User: The target is an HTH hxlR-type domain-containing protein from Bacilli.

Target sequence: MQMIQGKWKIMIMFKLNEPGQHRFGELERHIQDVSHKTLTNQLRQLEDDGLIARHDFQTAEPHVEYELTDNGKSIMPVLDAICDWGDTHVDPKLIDRSLCDE

Starting binder: PSVLTLEEMAERVERKIEKAKEKGGKPSSRGILNLVKVAIRWVIEMKEKIPDDEESKKELKELEEVLQKELEAIFKRIEEEEEEEEQ

Co-folded model of the target and the binder:
Amino acid sequence: MQMIQGKWKIMIMFKLNEPGQHRFGELERHIQDVSHKTLTNQLRQLEDDGLIARHDFQTAEPHVEYELTDNGKSIMPVLDAICDWGDTHVDPKLIDRSLCDE
Amino acid sequence: PSVLTLEEMAERVERKIEKAKEKGGKPSSRGILNLVKVAIRWVIEMKEKIPDDEESKKELKELEEVLQKELEAIFKRIEEEEEEEEQ
Repeated sequence: MQMIQGKWKIMIMFKLNEPGQHRFGELERHIQDVSHKTLTNQLRQLEDDGLIARHDFQTAEPHVEYELTDNGKSIMPVLDAICDWGDTHVDPKLIDRSLCDE
Repeated sequence: PSVLTLEEMAERVERKIEKAKEKGGKPSSRGILNLVKVAIRWVIEMKEKIPDDEESKKELKELEEVLQKELEAIFKRIEEEEEEEEQ
């Protein structure tokens, strides 16, 4: 149970580590099978933990973007090492989704 | 010393989490430690499902060495941030 919720957070962290602007809809499309409510909750928890920052641009249409904080970036070497190991050694049929890719 | 096993690393992270709860550590410190714990426990689960051959054993040991170095860097970062706040 805790692993499943941590899996969503790890996938979010990897997506936000990519260059570019990251809006909610992009995250929702990238992370297959995540519900809108689940993604909202996971992003809030990551923000409360200081691992990501939420930027609300003051435009006529809602425009919110997310990015890793310095604390969030500090975790990425651990996650990268684990994912490099997993890509090399873990049978893809044992993992429904890669923690590290797309 | 020797390189810690993944299980020993996870226990060490858990103790840091418990200390942070008792001492009122920063939310970001708990967030970092919790997510690192999840990642390490994922490896512990997956290593039981890979082939038990010499190449896999060697590469798991190499992962443990990298993780130990990165974990120490994370612990140092957390300690430095907590010291700044005390001042």

All structures and outcomes here are computed predictions, with no experimental confirmation.

Does the binder attach better after R41M in its helix 2 and L63Y, I74V and E81W in helix 3? Leu63 rests on target Ala81 and Trp85; the others only graze the target.

Advisor: No, it is predicted to attach far less well. Tyr63 meets target Ile82 and Trp85, and Met41 and Trp81 gain contacts, but binder Leu35, Trp42 and Leu67 each lose one. The larger rings may unsettle the fit.

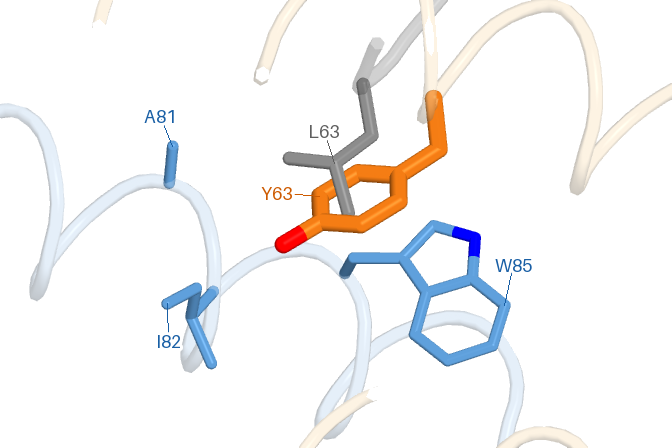
L63Y beside target Ala81, Ile82 and Trp85, with the old side chain gray, the new one orange and the target blue. These views use one predicted model apiece and draw its polar contacts as dashes; the description keeps to bonds found in a majority of the models.

User: Following P27K, G31A and L35I in helix 2, plus L71I in helix 3, how does it compare? Gly31 brushes target Asp49 and Leu51, Leu35 contacts Ile10, Met13 and Ile75, and the other two contribute little.

Advisor: Predicted binding is better, making this candidate the reference, the best so far. Ala31 settles against target Asp49 and Leu51, while Ile35 keeps Ile10 and Ile75. The added methyl at 31 may fill a small gap and steady the helix, though four replacements share the credit.

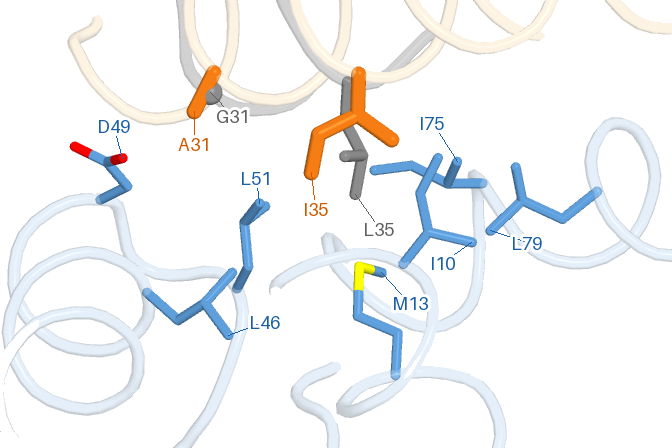
L35I and G31A near target Ile10, Asp49, Leu51 and Ile75.

User: With only I35V and L63F, would binding remain the same? Ile35 touches target Ile10 and Ile75; Leu63 touches Ala81 and Trp85.

Advisor: Yes, roughly, in the prediction, so the reference stays. Val35 loses target Ile10 while Phe63 adds Ile82, perhaps an even hydrophobic trade.

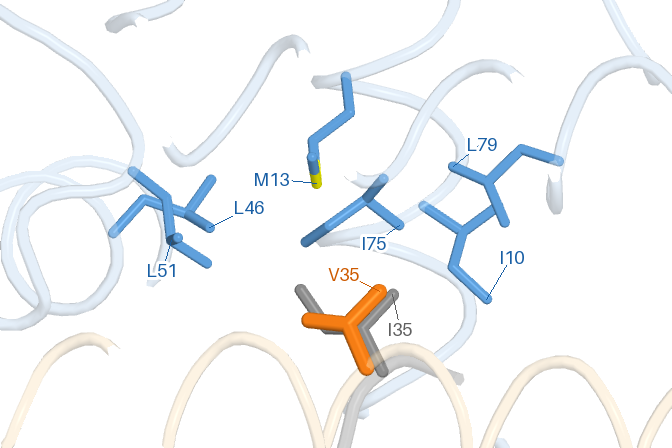
I35V near target Ile10 and Ile75.

User: Is weaker binding predicted for A31R with L60F in helix 3? Ala31 sits against target Asp49 and Leu51, and Leu60 against Trp85.

Advisor: Yes, far weaker binding is predicted. Phe60 keeps target Trp85; Arg31 forms a salt bridge with Asp49 but leaves Leu51. Charge pairing may not compensate for bulk in a tight spot.

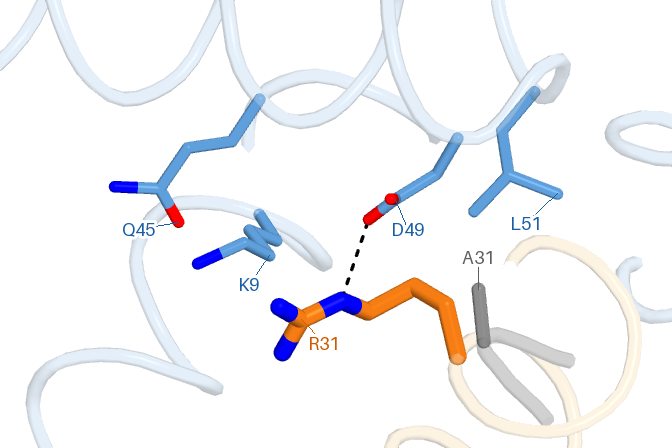
A31R near target Asp49 and Leu51.

User: Does it attach better after A31F, I32R, I35V and L67Q? In helix 2, the old residues cover target Asp49, Leu51, Asn71, Ile75 and Ile10; Leu67 in helix 3 covers Val78 and Ile82.

Advisor: No, predicted attachment is far worse, and no reliable bound arrangement emerges. Contacts cannot be read, but adding bulk and polar groups to hydrophobic patches is a plausible cause.

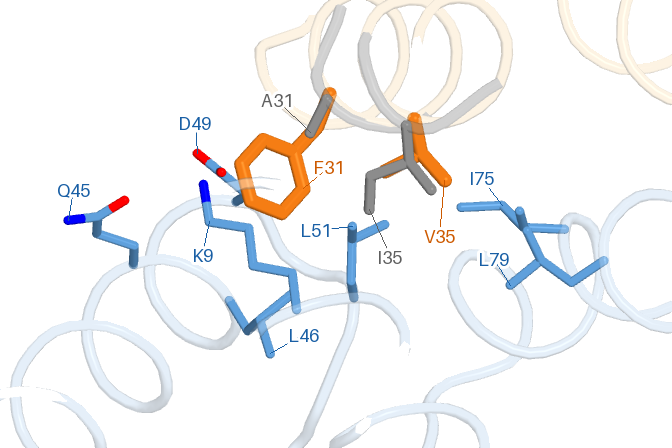
I35V and A31F, laid onto the earlier design's pose, near target Asp49, Leu51 and Ile75.

User: How do W42A and E59G compare? Trp42 in helix 2 spans target Met3, Ile82, Trp85, Ile95 and Leu99; Glu59 in helix 3 hydrogen-bonds to His89.

Advisor: Modelled binding is comparable, and neither is kept. Ala42 has no consistent contact and Gly59 only skims the target. The contacts do not explain why losing so much costs so little.

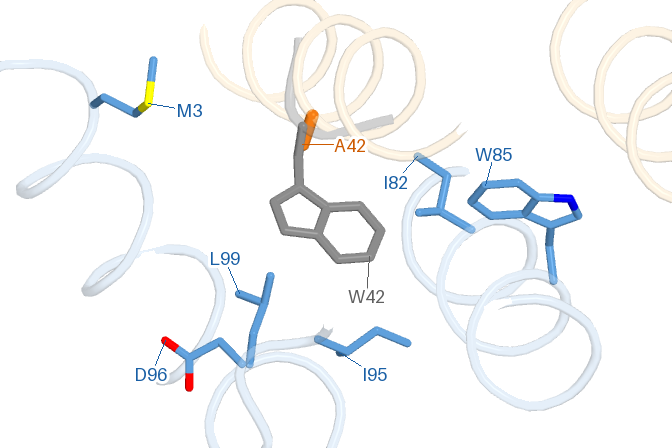
W42A near target Met3, Ile82, Trp85, Ile95 and Leu99.

User: Would E45Q and L63N leave binding unchanged? Glu45 in helix 2 grazes target Met3; Leu63 contacts Ala81 and Trp85.

Advisor: No, it is predicted to decrease. Gln45 leans on target Met3, but Asn63 retains only Trp85. A polar amide probably suits this nonpolar patch poorly.

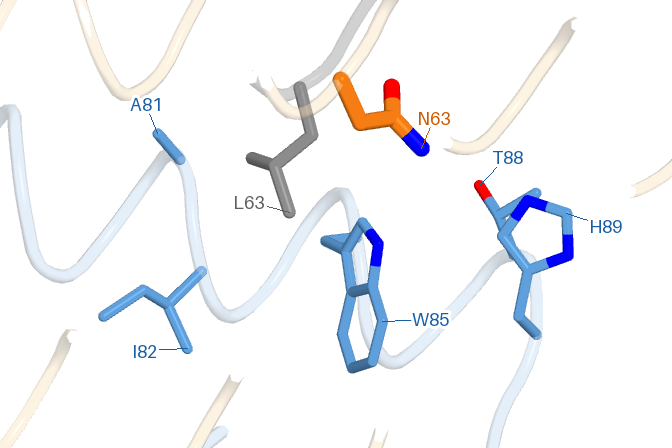
L63N near target Ala81 and Trp85.

User: Would one expect A39D with V43Y, both in helix 2, to bind less well? Ala39 skims target Leu79 and Ile82; Val43 contacts Ile82 and Trp85.

Advisor: Yes, much weaker binding is predicted. Asp39 presses a charge against hydrophobic target Leu79 and Ile82, which is likely costly, and Tyr43 may crowd Ile82 and Trp85.

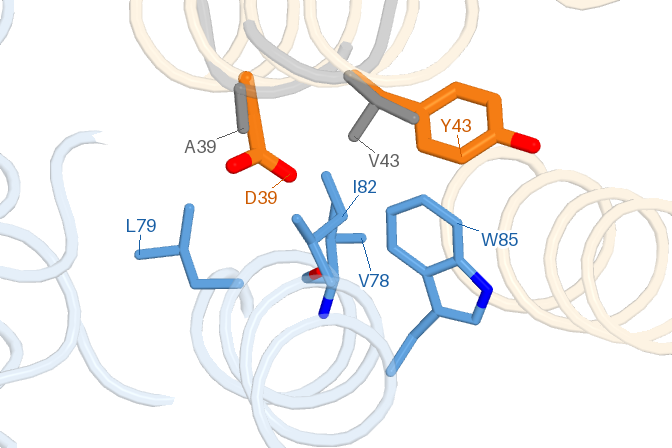
V43Y and A39D near target Leu79, Ile82 and Trp85.

User: Is attachment better after K27P and E59N? Lys27 hardly reaches target Asp48 and Asp49; Glu59 hydrogen-bonds to His89.

Advisor: No, it is predicted to be about as before, so the reference stands. Pro27 stays peripheral and Asn59 preserves the hydrogen bond, suggesting neither charge is essential.

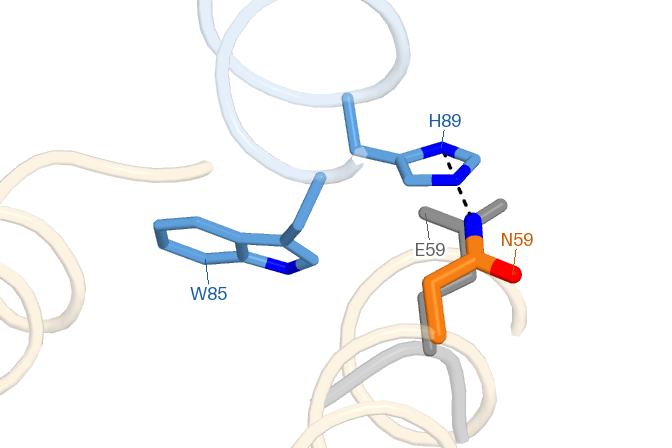
E59N near target Trp85 and His89.

User: How does V36M with L63Y compare? Val36 in helix 2 brushes target Ile75; Leu63 lies on Ala81 and Trp85.

Advisor: Predicted binding is worse. Met36 remains marginal; Tyr63 adds target Ile82, while binder Leu67 loses Val78. Phenylalanine at 63 was tolerated despite the same loss, so tyrosine's hydroxyl may be the difficulty.

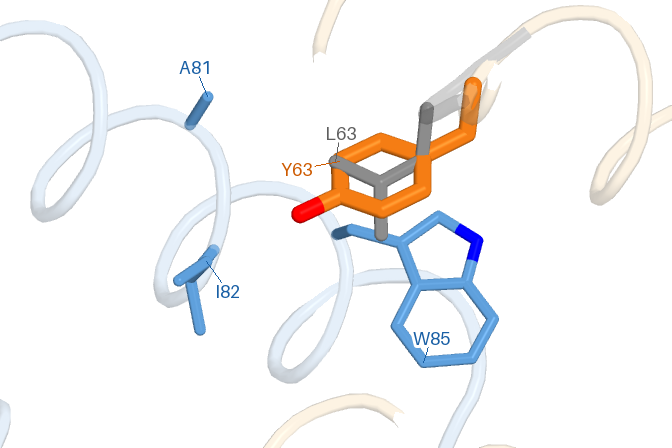
L63Y near target Ala81, Ile82 and Trp85.

User: Would binding remain the same with K27I and E70G? Lys27 grazes target Asp48 and Asp49; Glu70 in helix 3 rests on Pro77.

Advisor: No, computed binding falls. Ile27 reaches target Asp49, but Gly70 gives up Pro77 and may also loosen its helix.

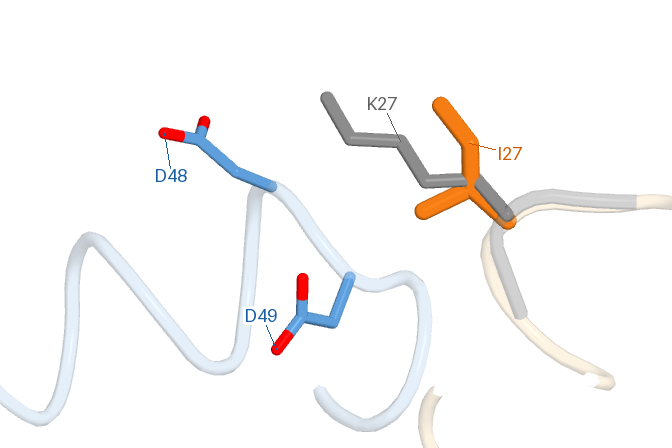
K27I near target Asp48 and Asp49.

User: Is weaker binding predicted for I40V and K49I in helix 2? Ile40 skims target Ile82; Lys49 touches Leu94.

Advisor: No, comparable binding is expected, and the reference holds. Val40 still skims target Ile82 and Ile49 loses Leu94, so the lysine's contact seems to matter little.

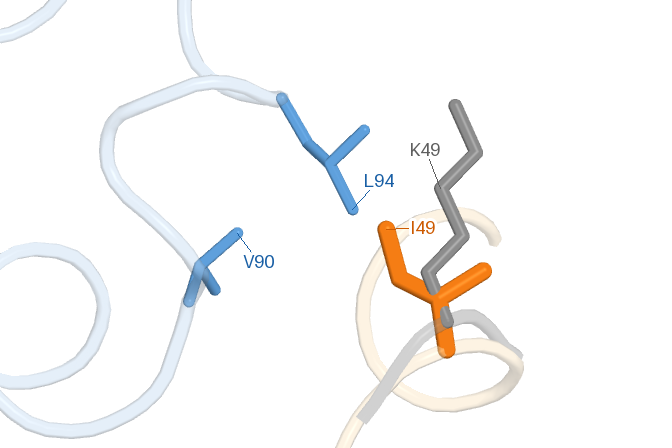
K49I near target Val90 and Leu94.

User: Does it attach better after I35S and E81N? Ile35 contacts target Ile10 and Ile75; Glu81 brushes Asn71.

Advisor: No, less well in the prediction. Asn81 stays marginal and Ser35 keeps only target Ile75. So did the tolerated valine, which points to serine's smaller, polar side chain.

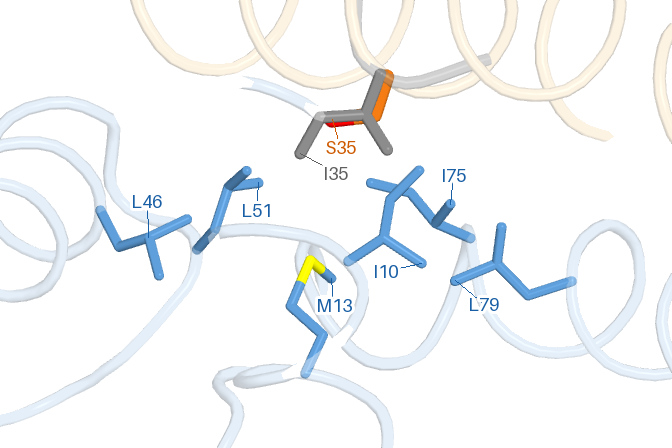
I35S near target Ile10 and Ile75.

User: How do S28A and E45L in helix 2 compare? Ser28 hydrogen-bonds to target Asn71; Glu45 grazes Met3.

Advisor: Predicted binding is comparable, so neither carries forward. Ala28 rests on target Asn71 and Leu45 on Met3, possibly offsetting the lost hydrogen bond.

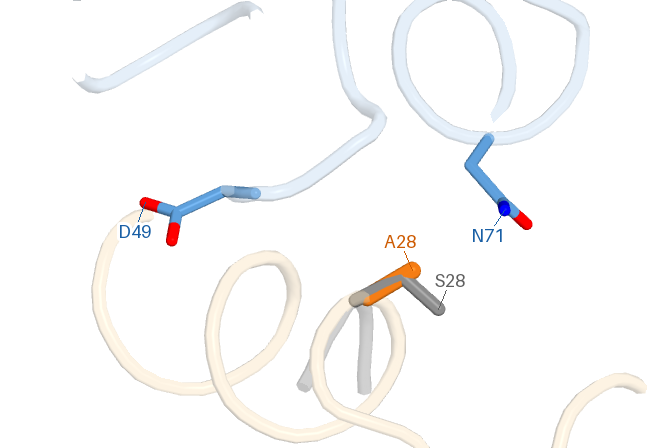
S28A near target Asp49 and Asn71.

User: Would A31M and E70Y leave binding the same? Ala31 touches target Asp49 and Leu51; Glu70 touches Pro77.

Advisor: No, a large decrease is predicted, although Met31 adds target Lys9 and Tyr70 adds Val78. Every candidate with a side chain beyond alanine's size at 31 fares badly, suggesting limited room.

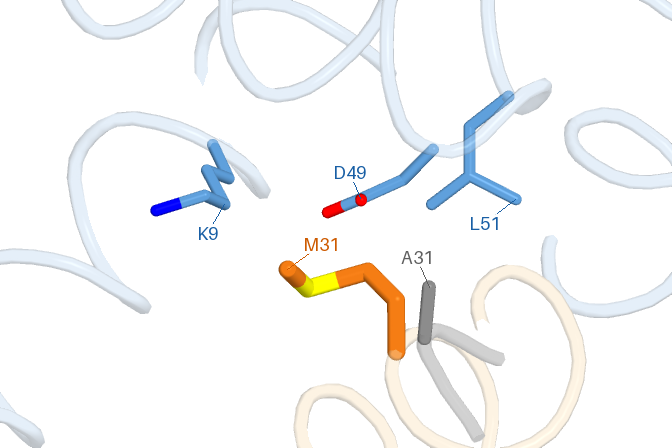
A31M near target Lys9, Asp49 and Leu51.

User: Would one expect I32M with L60N to bind less well? Ile32 contacts target Asn71 and Ile75; Leu60 contacts Trp85.

Advisor: No, similar binding is expected, leaving the reference in place. Met32 stays hydrophobic and adds target Leu51, while Asn60 hydrogen-bonds to Trp85, perhaps making up for lost packing.

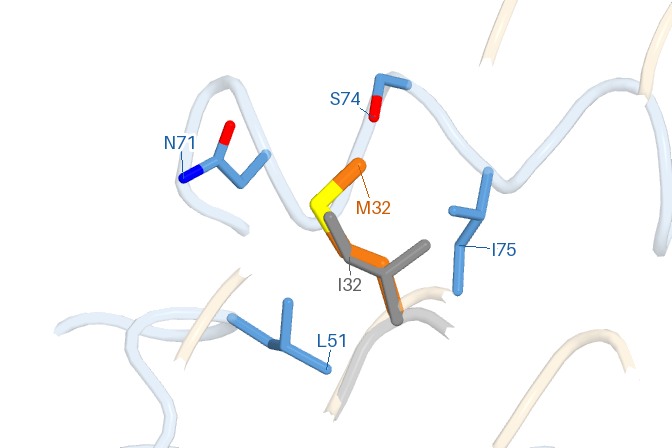
I32M near target Leu51, Asn71 and Ile75.

User: Is attachment better after V43A and K49L? Val43 touches target Ile82 and Trp85; Lys49 touches Leu94.

Advisor: Yes, it is predicted to improve, and this becomes the reference. Ala43 keeps target Ile82, while Leu49 covers both Val90 and Leu94, a hydrophobic pair that isoleucine missed. Leucine's shape may fit better, or alanine may let the helix sit closer.

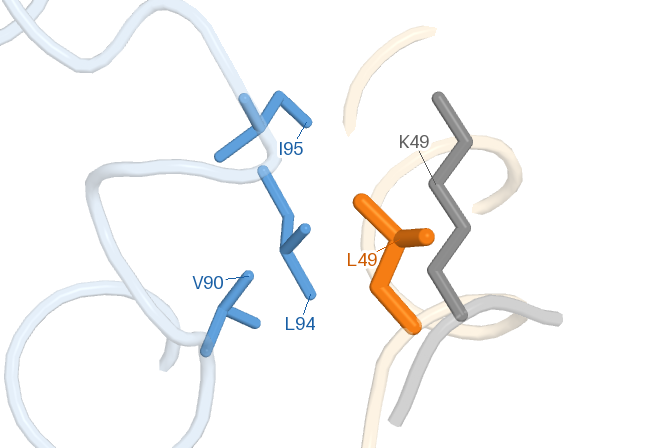
K49L near target Val90, Leu94 and Ile95.

User: How does the binder compare following A31G, A43G, K47E and L60Y? Ala31 contacts target Asp49 and Leu51, and Ala43 contacts Ile82. Lys47 in helix 2 skims Trp85, on which Leu60 rests.

Advisor: Modelled binding is worse. Both glycines nearly lose contact, Glu47 disengages and Tyr60 stays on target Trp85. The missing methyls probably cost packing and helix stability.

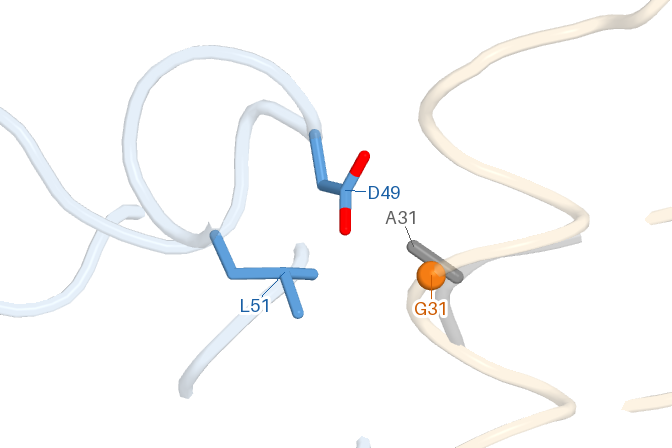
A31G near target Asp49 and Leu51.

User: With only E59G and L63A, would binding remain the same? Glu59 hydrogen-bonds to target His89; Leu63 now contacts Ala81, Ile82 and Trp85.

Advisor: No, it is predicted to increase, and both are kept. Gly59 loses the hydrogen bond and Ala63 touches only target Trp85, but binder Lys47 gains Trp85, Leu67 gains Ala81 and Trp42 gains Ser98. Trimming both may let neighbouring residues settle closer.

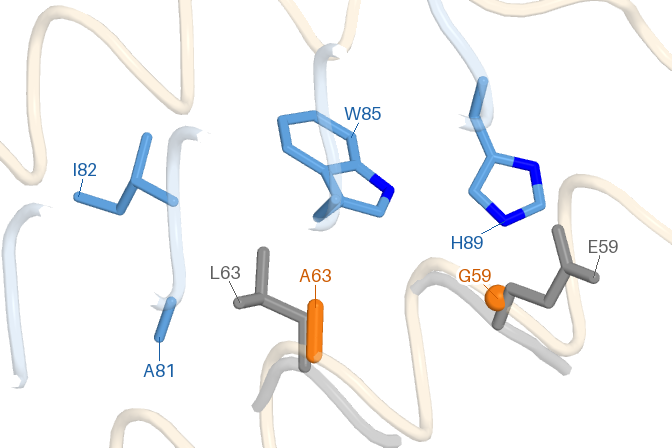
L63A and E59G near target Ala81, Ile82, Trp85 and His89.

User: Which design is best overall?

Advisor: That last candidate, combining P27K, G31A, L35I, V43A, K49L, E59G, L63A and L71I. It is predicted to bind far better than the start, with a confidently modelled interface.

Final binder: PSVLTLEEMAERVERKIEKAKEKGGKKSSRAILNIVKVAIRWAIEMKELIPDDEESKKGLKEAEEVLQKEIEAIFKRIEEEEEEEEQ

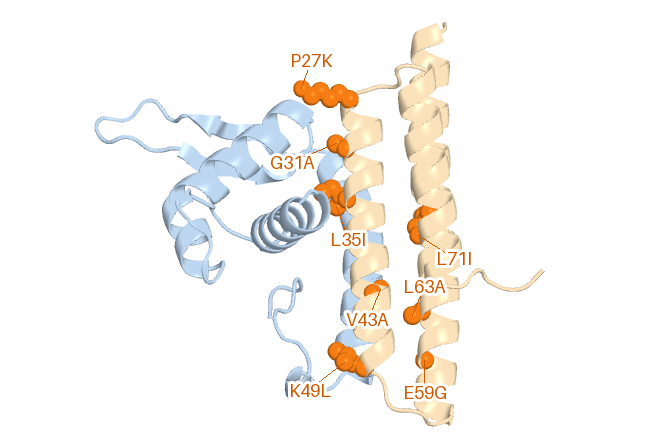
The final complex, with the target pale blue, the binder pale orange and changed side chains as orange spheres.

User: What does this target want from a binder?

Advisor: The predictions favor close, largely hydrophobic packing by two helices, though replacements came in groups, so individual roles are inferred. They favor alanine at binder 31 against target Asp49 and Leu51, aliphatic residues at 32 and 35 over Ile75, and leucine at 49 on Val90 and Leu94. Around target Ile82 and Trp85, they favor alanines at binder 43 and 63, with Met46, Ile50, Leu60 and Leu67 supplying the surrounding packing. Binder Glu70 covers target Pro77, while Glu45 and Arg77 make polar links to Lys7 and Asn71. Binder Trp42 touches much but appears dispensable.

The predictions disfavor bulk or glycine at binder 31, 43 and 70, aromatics at 60, charge at 39, serine at 35, and tyrosine or asparagine at 63. They reward fit more than added contacts.